# Designing an antibody Fv against CheW

The binder covers a surface of the chemotaxis protein CheW, from Sphingomonadaceae, that consists mainly of strands, with a short helical stretch and a loop. Acidic side chains, arginines and a hydrophobic patch share this surface.

Target sequence: MTHLYLIAQVAGRAVAIDSDQVESVVDIGEVTQVPLASRHIRGLAALRSRVVTVVDTHTALGLDSASQAKRAVITLVEGHHYALLVDALDDVAPFELLPLAGGVALDAAWRRAGRGIVERDGEPILAIDLASLVPGYSGALN

Starting design: VH: QVQLQESGPGLVKPSQTLSLTCSFSGFSDSSSVQLIGWIRQPSGKGLEWLAYISSSDYADYNPSLKSRLTISKDTSKNQVSLKITSVTAADTAVYFCARAGLGIFQYWGQGTLVTVSS VL: DIQMTQSTSSLSASVGDRVTITCRASQRIDKELAWYQQKPGKAVKLLIYYASRLQSGVPSRFSGSGSGTDYTLTISSLQQEDFATYFCQQSYSDNLTFGQGTKLEIK

In silico complex, binder last:
Amino acid sequence: MTHLYLIAQVAGRAVAIDSDQVESVVDIGEVTQVPLASRHIRGLAALRSRVVTVVDTHTALGLDSASQAKRAVITLVEGHHYALLVDALDDVAPFELLPLAGGVALDAAWRRAGRGIVERDGEPILAIDLASLVPGYSGALN
Amino acid sequence: QVQLQESGPGLVKPSQTLSLTCSFSGFSDSSSVQLIGWIRQPSGKGLEWLAYISSSDYADYNPSLKSRLTISKDTSKNQVSLKITSVTAADTAVYFCARAGLGIFQYWGQGTLVTVSS
Amino acid sequence: DIQMTQSTSSLSASVGDRVTITCRASQRIDKELAWYQQKPGKAVKLLIYYASRLQSGVPSRFSGSGSGTDYTLTISSLQQEDFATYFCQQSYSDNLTFGQGTKLEIK
Repeated sequence: MTHLYLIAQVAGRAVAIDSDQVESVVDIGEVTQVPLASRHIRGLAALRSRVVTVVDTHTALGLDSASQAKRAVITLVEGHHYALLVDALDDVAPFELLPLAGGVALDAAWRRAGRGIVERDGEPILAIDLASLVPGYSGALN
Repeated sequence: QVQLQESGPGLVKPSQTLSLTCSFSGFSDSSSVQLIGWIRQPSGKGLEWLAYISSSDYADYNPSLKSRLTISKDTSKNQVSLKITSVTAADTAVYFCARAGLGIFQYWGQGTLVTVSS
Repeated sequence: DIQMTQSTSSLSASVGDRVTITCRASQRIDKELAWYQQKPGKAVKLLIYYASRLQSGVPSRFSGSGSGTDYTLTISSLQQEDFATYFCQQSYSDNLTFGQGTKLEIK
């Protein structure tokens, strides 16, 4: 099945984001820091019709350097709006989601985020699940 | 195959509330959660985005019209509704619903004409 | 709010001509722009998204280009069925706005 994907740069890597997870793409302005929040949380930002929790996507993927981006993808996770920072937007195009191949080496943060791959001109691009980048999110039953 | 169809009253008197319905089908199963938006076009004029609503019932509105607009969704009927309060002749237009992704309106209905007249 | 300006409201051309329609944004929109075709009595049709990506089922004579604030839609060899009004639309901001439209008339 073919879906429209956003291709973005995150931490020096191209990633694919299914448009079905994206409510909007916006510039994030002033961020109000929240004391004692997870390291992944930059703070809160007001958009026209909502308040969003801004996620530092670099930190959520296990990097030590904070994102310098202002552009963000807005998604809903468990009733709350999150803005996930992306370093750049490269493309918007239709792709088919393919399974992650057994030979793809990913560290734990990237493996947790991965949904599969899309192929652009023979190049595999990791499709990520935006909900997995939200601190404290649990999609699994125990 | 994606299909959208608008229905509306055709004629509405000034100061009344205009109610529109968009019936849609052909979206994917568990990811049928797409943005459905409303766009209007007065005769001989351009297109004006009014509102959209997501599968999570999150709604956003054209800020110039926000105080008069309400968008809602009935998932059990695969319908999205738009209400515009206190209509005037300026609200006479063809009204379209459309499926959006990333702010791109990929599939549009045929449109329904609404005339505001005494 | 981002204003989209199509400076030409009406354009006449002959079958076989190369036609260019322009669209200017009031600020940088970084290719987050779509082009639509509207014919009387028909549903609006998406032609181009992300400034240059051709929508499935759209003939290859249609193309889009541009960056920053300036964008163009080109029809490389005009056909009879291309007689329509063309709109640009930005999706850079969450207040989605359209250009005023350019009506393409065949001489």

All structures and binding outcomes here come from computational prediction, not measurement. Residues are numbered sequentially along each chain, not by an antibody scheme.

At the start, heavy-chain Leu102 and light-chain Tyr49 cover the hydrophobic patch around target Leu4 and Val92. Salt bridges link heavy-chain Asp60 to target Arg48, light-chain Glu32 to target Arg71, and light-chain Arg53 to target Asp91. Each mutant is built from, and compared with, the best design so far.

## Heavy-chain p.Ser32Val

The p.Ser32Val mutant, in CDR-H1, ranks worse than the starting design and is set aside. Serine has no steady target contact, and valine only grazes target Asp20. Elsewhere, light-chain Tyr92 loses its packing against target Asp27, while light-chain Asp94 settles against target Arg48. These distant changes do not clearly explain the result.

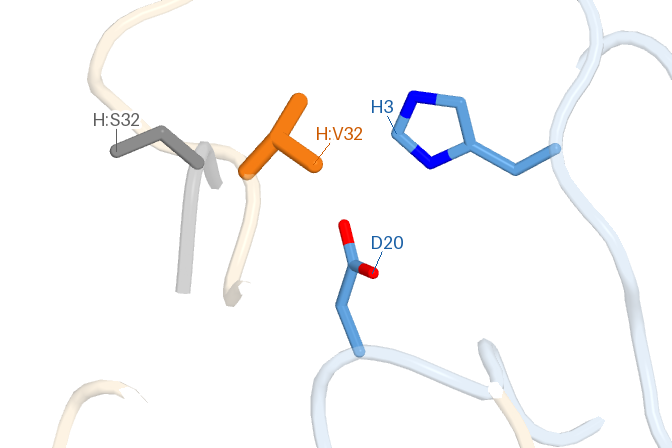
Heavy-chain p.Ser32Val is shown with the old side chain in gray, the new one in orange, and target His3 and Asp20 in blue. In every panel, a dashed line is a polar contact in that particular model; only those that persist from model to model count as bonds in the text.

## Heavy-chain p.Ser54Leu

With p.Ser54Leu in CDR-H2, computed binding goes up, and the mutation is carried forward. Serine hardly reaches target Glu23, whereas leucine rests against it. Light-chain Glu32 and Tyr50 also gain packing against target Leu89. The closer fit may outweigh the hydrogen bonds lost, including that from heavy-chain Ser56 to target Glu23.

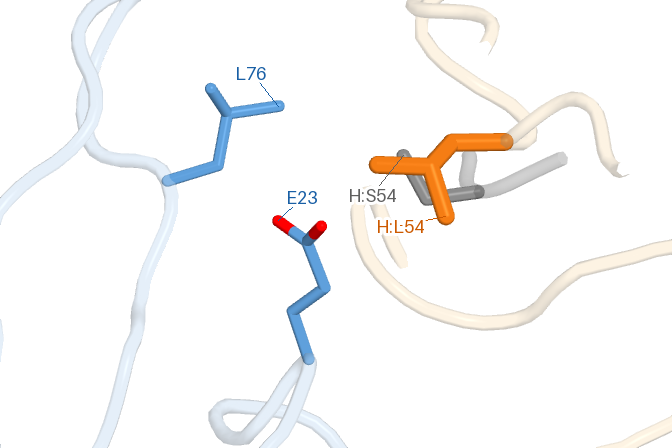
Heavy-chain p.Ser54Leu is shown with target Glu23 and Leu76.

## Heavy-chain p.Ser32Val with Leu54 in place

On the new background, p.Ser32Val is expected to reduce affinity and is dropped. A faint contact with target Leu76 gives way to a faint one with target Asp20, and heavy-chain Pro63 loses its packing against target Arg48. The setback on both backgrounds suggests that branched, nonpolar valine suits this loop position less well than serine.

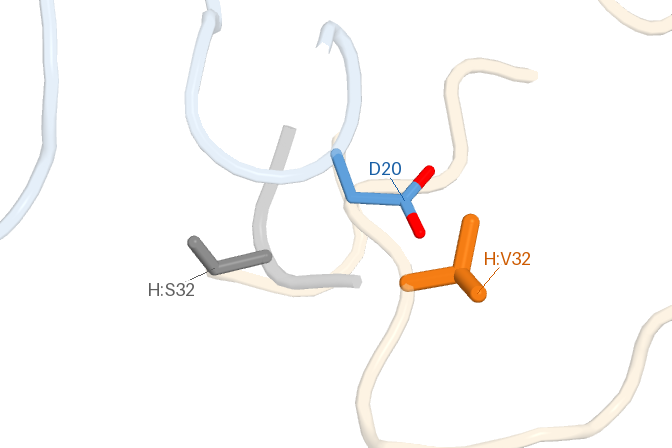
Heavy-chain p.Ser32Val is shown with target Asp20, the old binder overlaid on the new pose.

## Heavy-chain p.Asp60Asn

The CDR-H2 mutant p.Asp60Asn is expected to be a far weaker binder, so aspartate stays. Aspartate forms a salt bridge with target Arg48 and a hydrogen bond to target Ser49, while asparagine only hydrogen-bonds to that arginine. Because the side chains are nearly the same size, the missing negative charge is the likely cause.

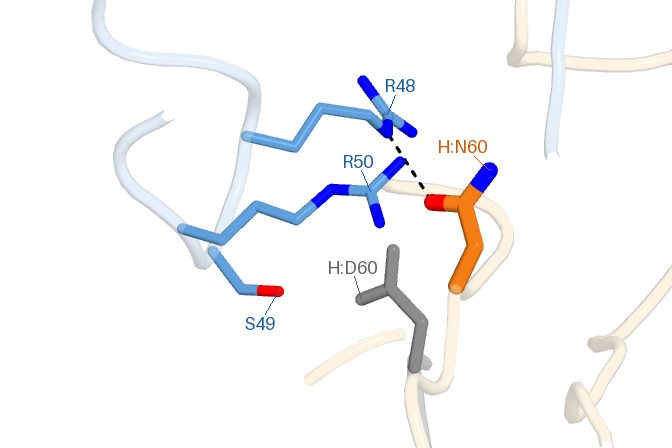
Heavy-chain p.Asp60Asn is shown with target Arg48, Ser49 and Arg50.

## Heavy-chain p.Ser56Leu / light-chain p.Tyr49Arg

Computed binding goes down sharply with heavy-chain p.Ser56Leu / light-chain p.Tyr49Arg, and neither is kept. Leucine loses serine's slight contact with target Leu76. In the light-chain framework, arginine gains a salt bridge with target Asp91 and a hydrogen bond to the backbone of target Val92, but gives up tyrosine's packing against target Leu4 and Val92.

The pose also shifts, and heavy-chain Val33 loses contact with target Gln21 through Glu23. Removing a ring from the hydrophobic patch may be costly, but the effects of the two mutations cannot be separated.

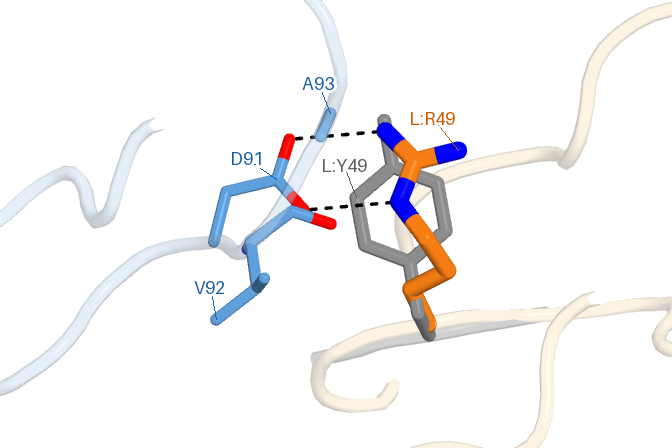
Light-chain p.Tyr49Arg is shown with target Asp91, Val92 and Ala93, the old binder overlaid on the new pose.

## Light-chain p.Tyr92Trp

In CDR-L3, p.Tyr92Trp ranks worse and is not retained. Tryptophan preserves the packing and backbone hydrogen bond with target Arg71, but loses tyrosine's hydrogen bond and packing with target Asp27. The tyrosine hydroxyl, a good partner for a carboxylate, probably matters more here than a larger ring.

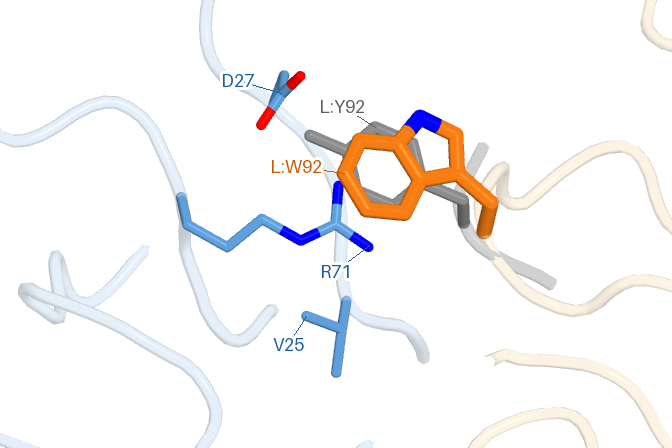
Light-chain p.Tyr92Trp is shown with target Val25, Asp27 and Arg71.

## Heavy-chain p.Gly101Arg

The CDR-H3 mutation p.Gly101Arg is expected to enhance affinity and joins the best design so far. Glycine makes no lasting contact, whereas arginine reaches target Asp20 in the helical stretch and forms a salt bridge. This charge pairing plausibly explains the gain, perhaps helped by added packing of heavy-chain Leu102 against target Val92.

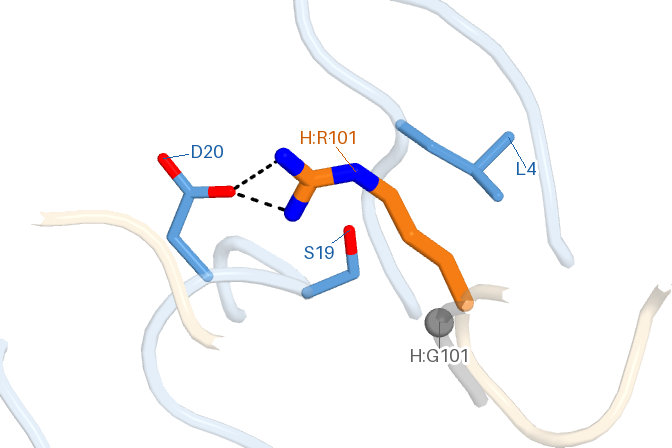
Heavy-chain p.Gly101Arg is shown with target Leu4, Ser19 and Asp20.

## Heavy-chain p.Gly103Leu

Computed binding is about unchanged by p.Gly103Leu, also in CDR-H3, so glycine remains. Leucine adds a contact with target Ser24 where glycine has no steady partner, but neighboring heavy-chain Leu102 loses its packing against target Leu4 and Val92. The gain and the loss may cancel.

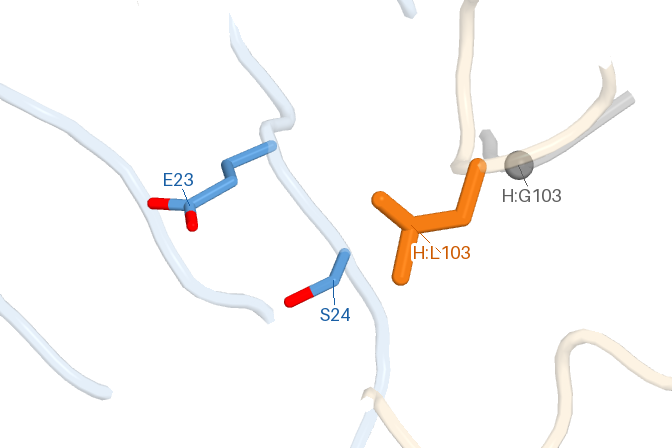
Heavy-chain p.Gly103Leu is shown with target Glu23 and Ser24.

## Heavy-chain p.Val33Gly / p.Ala100Ile

The p.Val33Gly / p.Ala100Ile mutant is expected to be a stronger binder, and both mutations are carried forward. In CDR-H1, valine leans on target Asp20, while glycine forms a backbone-to-backbone hydrogen bond with it. Heavy-chain Ser32 now also bonds to the backbone of target Asp20, and heavy-chain Gln34 to that of target Glu23. Hydrogen bonds to target Arg48, Ser49 and Val92 are lost elsewhere.

Heavy-chain position 100 has no steady target contact as either alanine or isoleucine. Removing valine's bulk may let CDR-H1 approach the target backbone, but isoleucine could contribute indirectly, so neither mutation can take the credit alone.

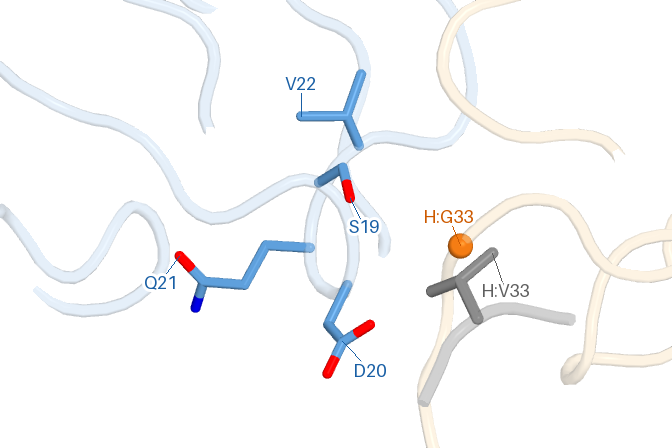
Heavy-chain p.Val33Gly is shown with target Ser19, Asp20, Gln21 and Val22.

## Heavy-chain p.Arg101Glu

Reversing the charge with p.Arg101Glu is expected to reduce affinity greatly, and arginine stays. Glutamate lies against target Leu4 and Ser19 and hydrogen-bonds to the latter, but the salt bridge with target Asp20 is gone. Heavy-chain Asp60 also loses the salt bridge it now makes with target Arg50. Lost charge pairing probably drives the drop, possibly compounded by repulsion from target Asp20.

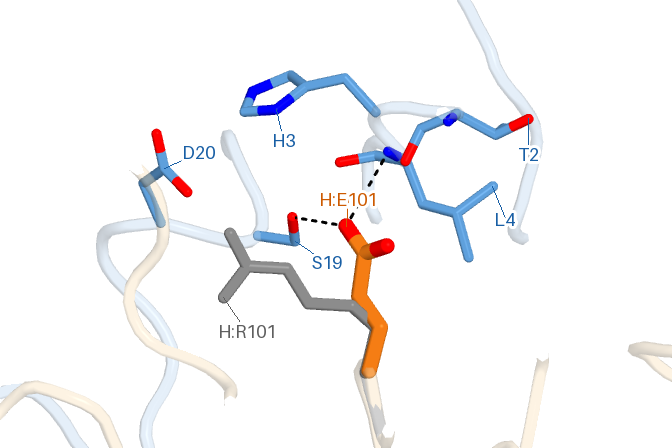
Heavy-chain p.Arg101Glu is shown with target residues including Leu4, Ser19 and Asp20.

## Heavy-chain p.Arg101Lys

The p.Arg101Lys mutant ranks about level with the best design so far and does not replace it. Lysine lacks arginine's packing against target Asp20 but keeps the salt bridge. Positive charge thus appears more important than the exact shape of the side chain.

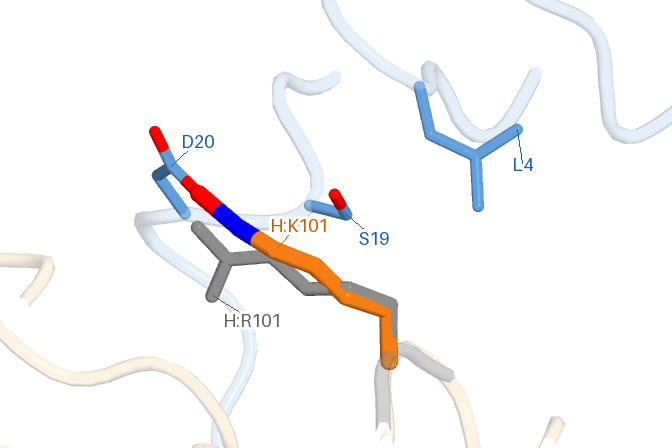
Heavy-chain p.Arg101Lys is shown with target Leu4, Ser19 and Asp20.

## Heavy-chain p.Gly33Ser

With p.Gly33Ser, computed binding holds roughly steady, and glycine is retained. Serine keeps the backbone hydrogen bond with target Asp20 and adds some packing against it. The position therefore seems to accept a small side chain, without strictly requiring glycine.

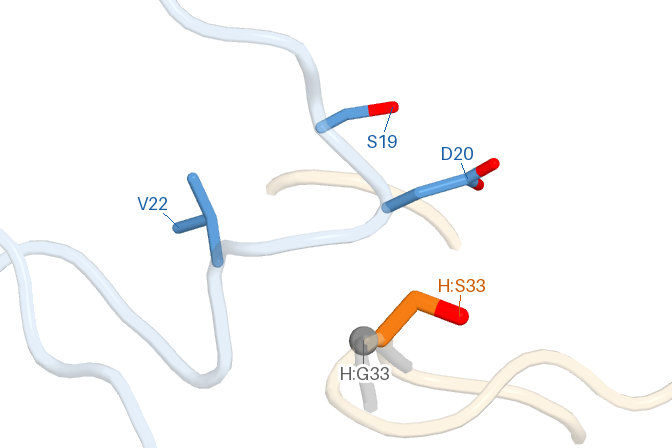
Heavy-chain p.Gly33Ser is shown with target Ser19, Asp20 and Val22.

## Heavy-chain p.Ser31Pro / p.Tyr58Arg

Together, p.Ser31Pro / p.Tyr58Arg are expected to give a weaker binder, and both are discarded. Proline loses serine's contact with target Asp20. Tyrosine sits against target His81, while arginine merely brushes target Ser49, Arg50 and His81. The hydrogen bonding of heavy-chain residues 32 to 34 to the target backbone also largely disappears. Proline's rigidity may distort CDR-H1, though the loss of the aromatic contact could matter as well.

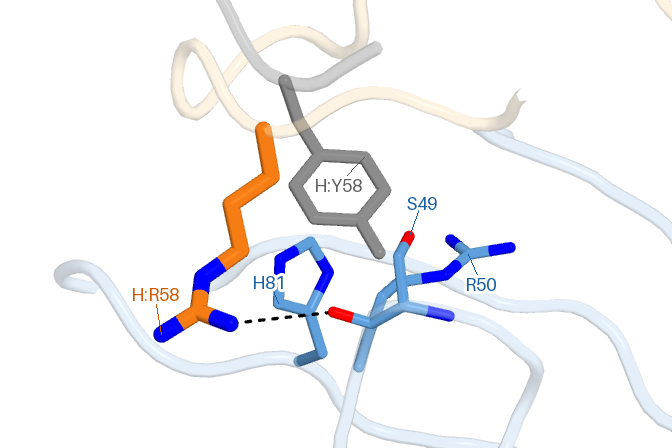
Heavy-chain p.Tyr58Arg is shown with target Ser49, Arg50 and His81.

## Heavy-chain p.Arg101Tyr

The p.Arg101Tyr mutant ranks far worse and is set aside. Like glutamate, tyrosine contacts target Leu4 and Ser19 and hydrogen-bonds to the serine, while forfeiting the salt bridge with target Asp20. Since a neutral residue also fares badly, loss of the positive charge is a better shared explanation than repulsion.

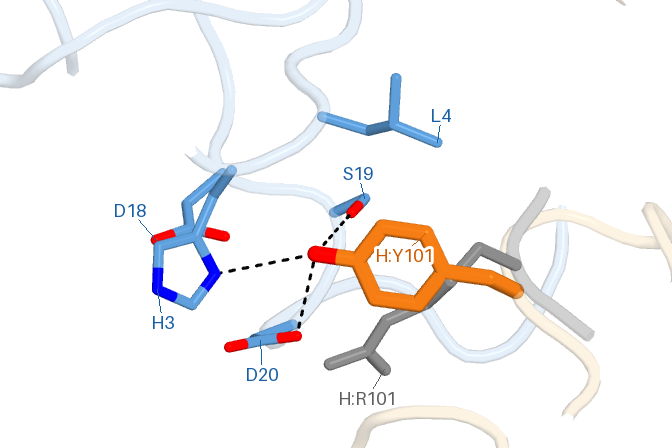
Heavy-chain p.Arg101Tyr is shown with target residues including Leu4, Ser19 and Asp20.

## Light-chain p.Asp94Glu

Little change in affinity is expected from p.Asp94Glu in CDR-L3, so aspartate stays. Aspartate engages target Arg48 through a salt bridge, packing and a backbone hydrogen bond. The longer glutamate instead contacts target Ser24 and Val26 and pairs with target Arg50, which loses its bridge to heavy-chain Asp60. This looks like an exchange of partners with no net benefit.

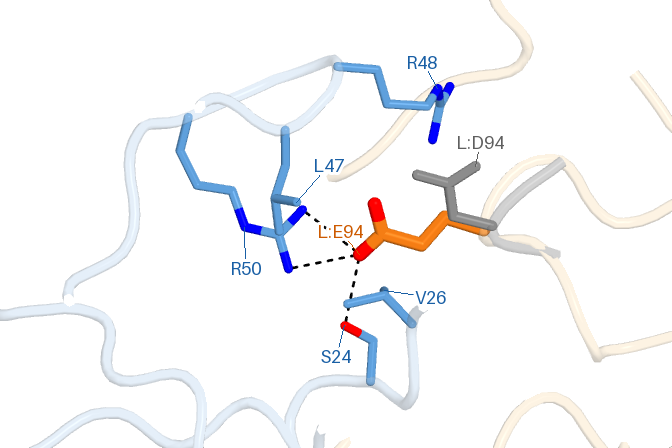
Light-chain p.Asp94Glu is shown with target residues including Ser24, Val26, Arg48 and Arg50.

## Heavy-chain p.Val33Gly / p.Ser54Leu / p.Ala100Ile / p.Gly101Arg

The best design overall combines these four heavy-chain mutations with the original light chain. It ranks far better than the start, and its interface is predicted with confidence.

Final design: VH: QVQLQESGPGLVKPSQTLSLTCSFSGFSDSSSGQLIGWIRQPSGKGLEWLAYILSSDYADYNPSLKSRLTISKDTSKNQVSLKITSVTAADTAVYFCARIRLGIFQYWGQGTLVTVSS VL: DIQMTQSTSSLSASVGDRVTITCRASQRIDKELAWYQQKPGKAVKLLIYYASRLQSGVPSRFSGSGSGTDYTLTISSLQQEDFATYFCQQSYSDNLTFGQGTKLEIK

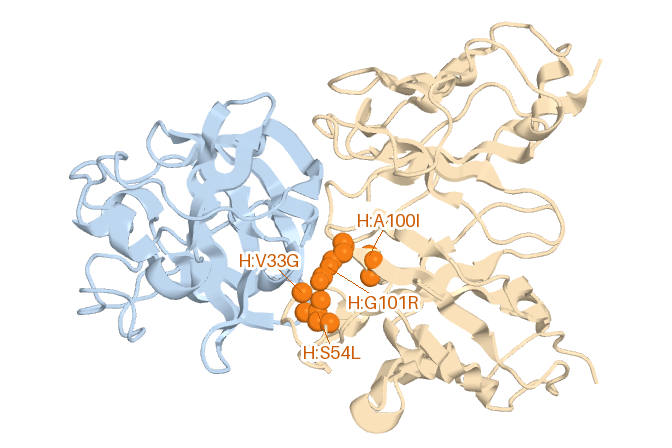
The whole complex is shown with the target in pale blue, the binder in pale orange, and the side chains that differ from the start as orange spheres.

## What this CheW surface wants from a binder

The predictions favor a binder that engages target Asp20 through both side chain and backbone. That means arginine or lysine at heavy-chain 101, and a CDR-H1 with serine at 32 and glycine or serine at 33, the latter pair tested only alongside heavy-chain Ile100. In CDR-H2, they favor leucine at 54 against target Glu23 and a negative charge at 60, facing target Arg48 and Arg50.

Heavy-chain Leu102 and light-chain Tyr49 supply nonpolar cover for target Leu4 and Val92. Light-chain 92 does better as tyrosine than as tryptophan beside target Asp27, while either acidic residue serves at light-chain 94.

The predictions argue most clearly against removing the positive charge at heavy-chain 101 or the negative charge at heavy-chain 60. They also disfavor valine at heavy-chain 32 and both double mutants that exchange an interface tyrosine for arginine. A new contact tends to bring no computed gain when it displaces a salt bridge or the packing over the hydrophobic patch.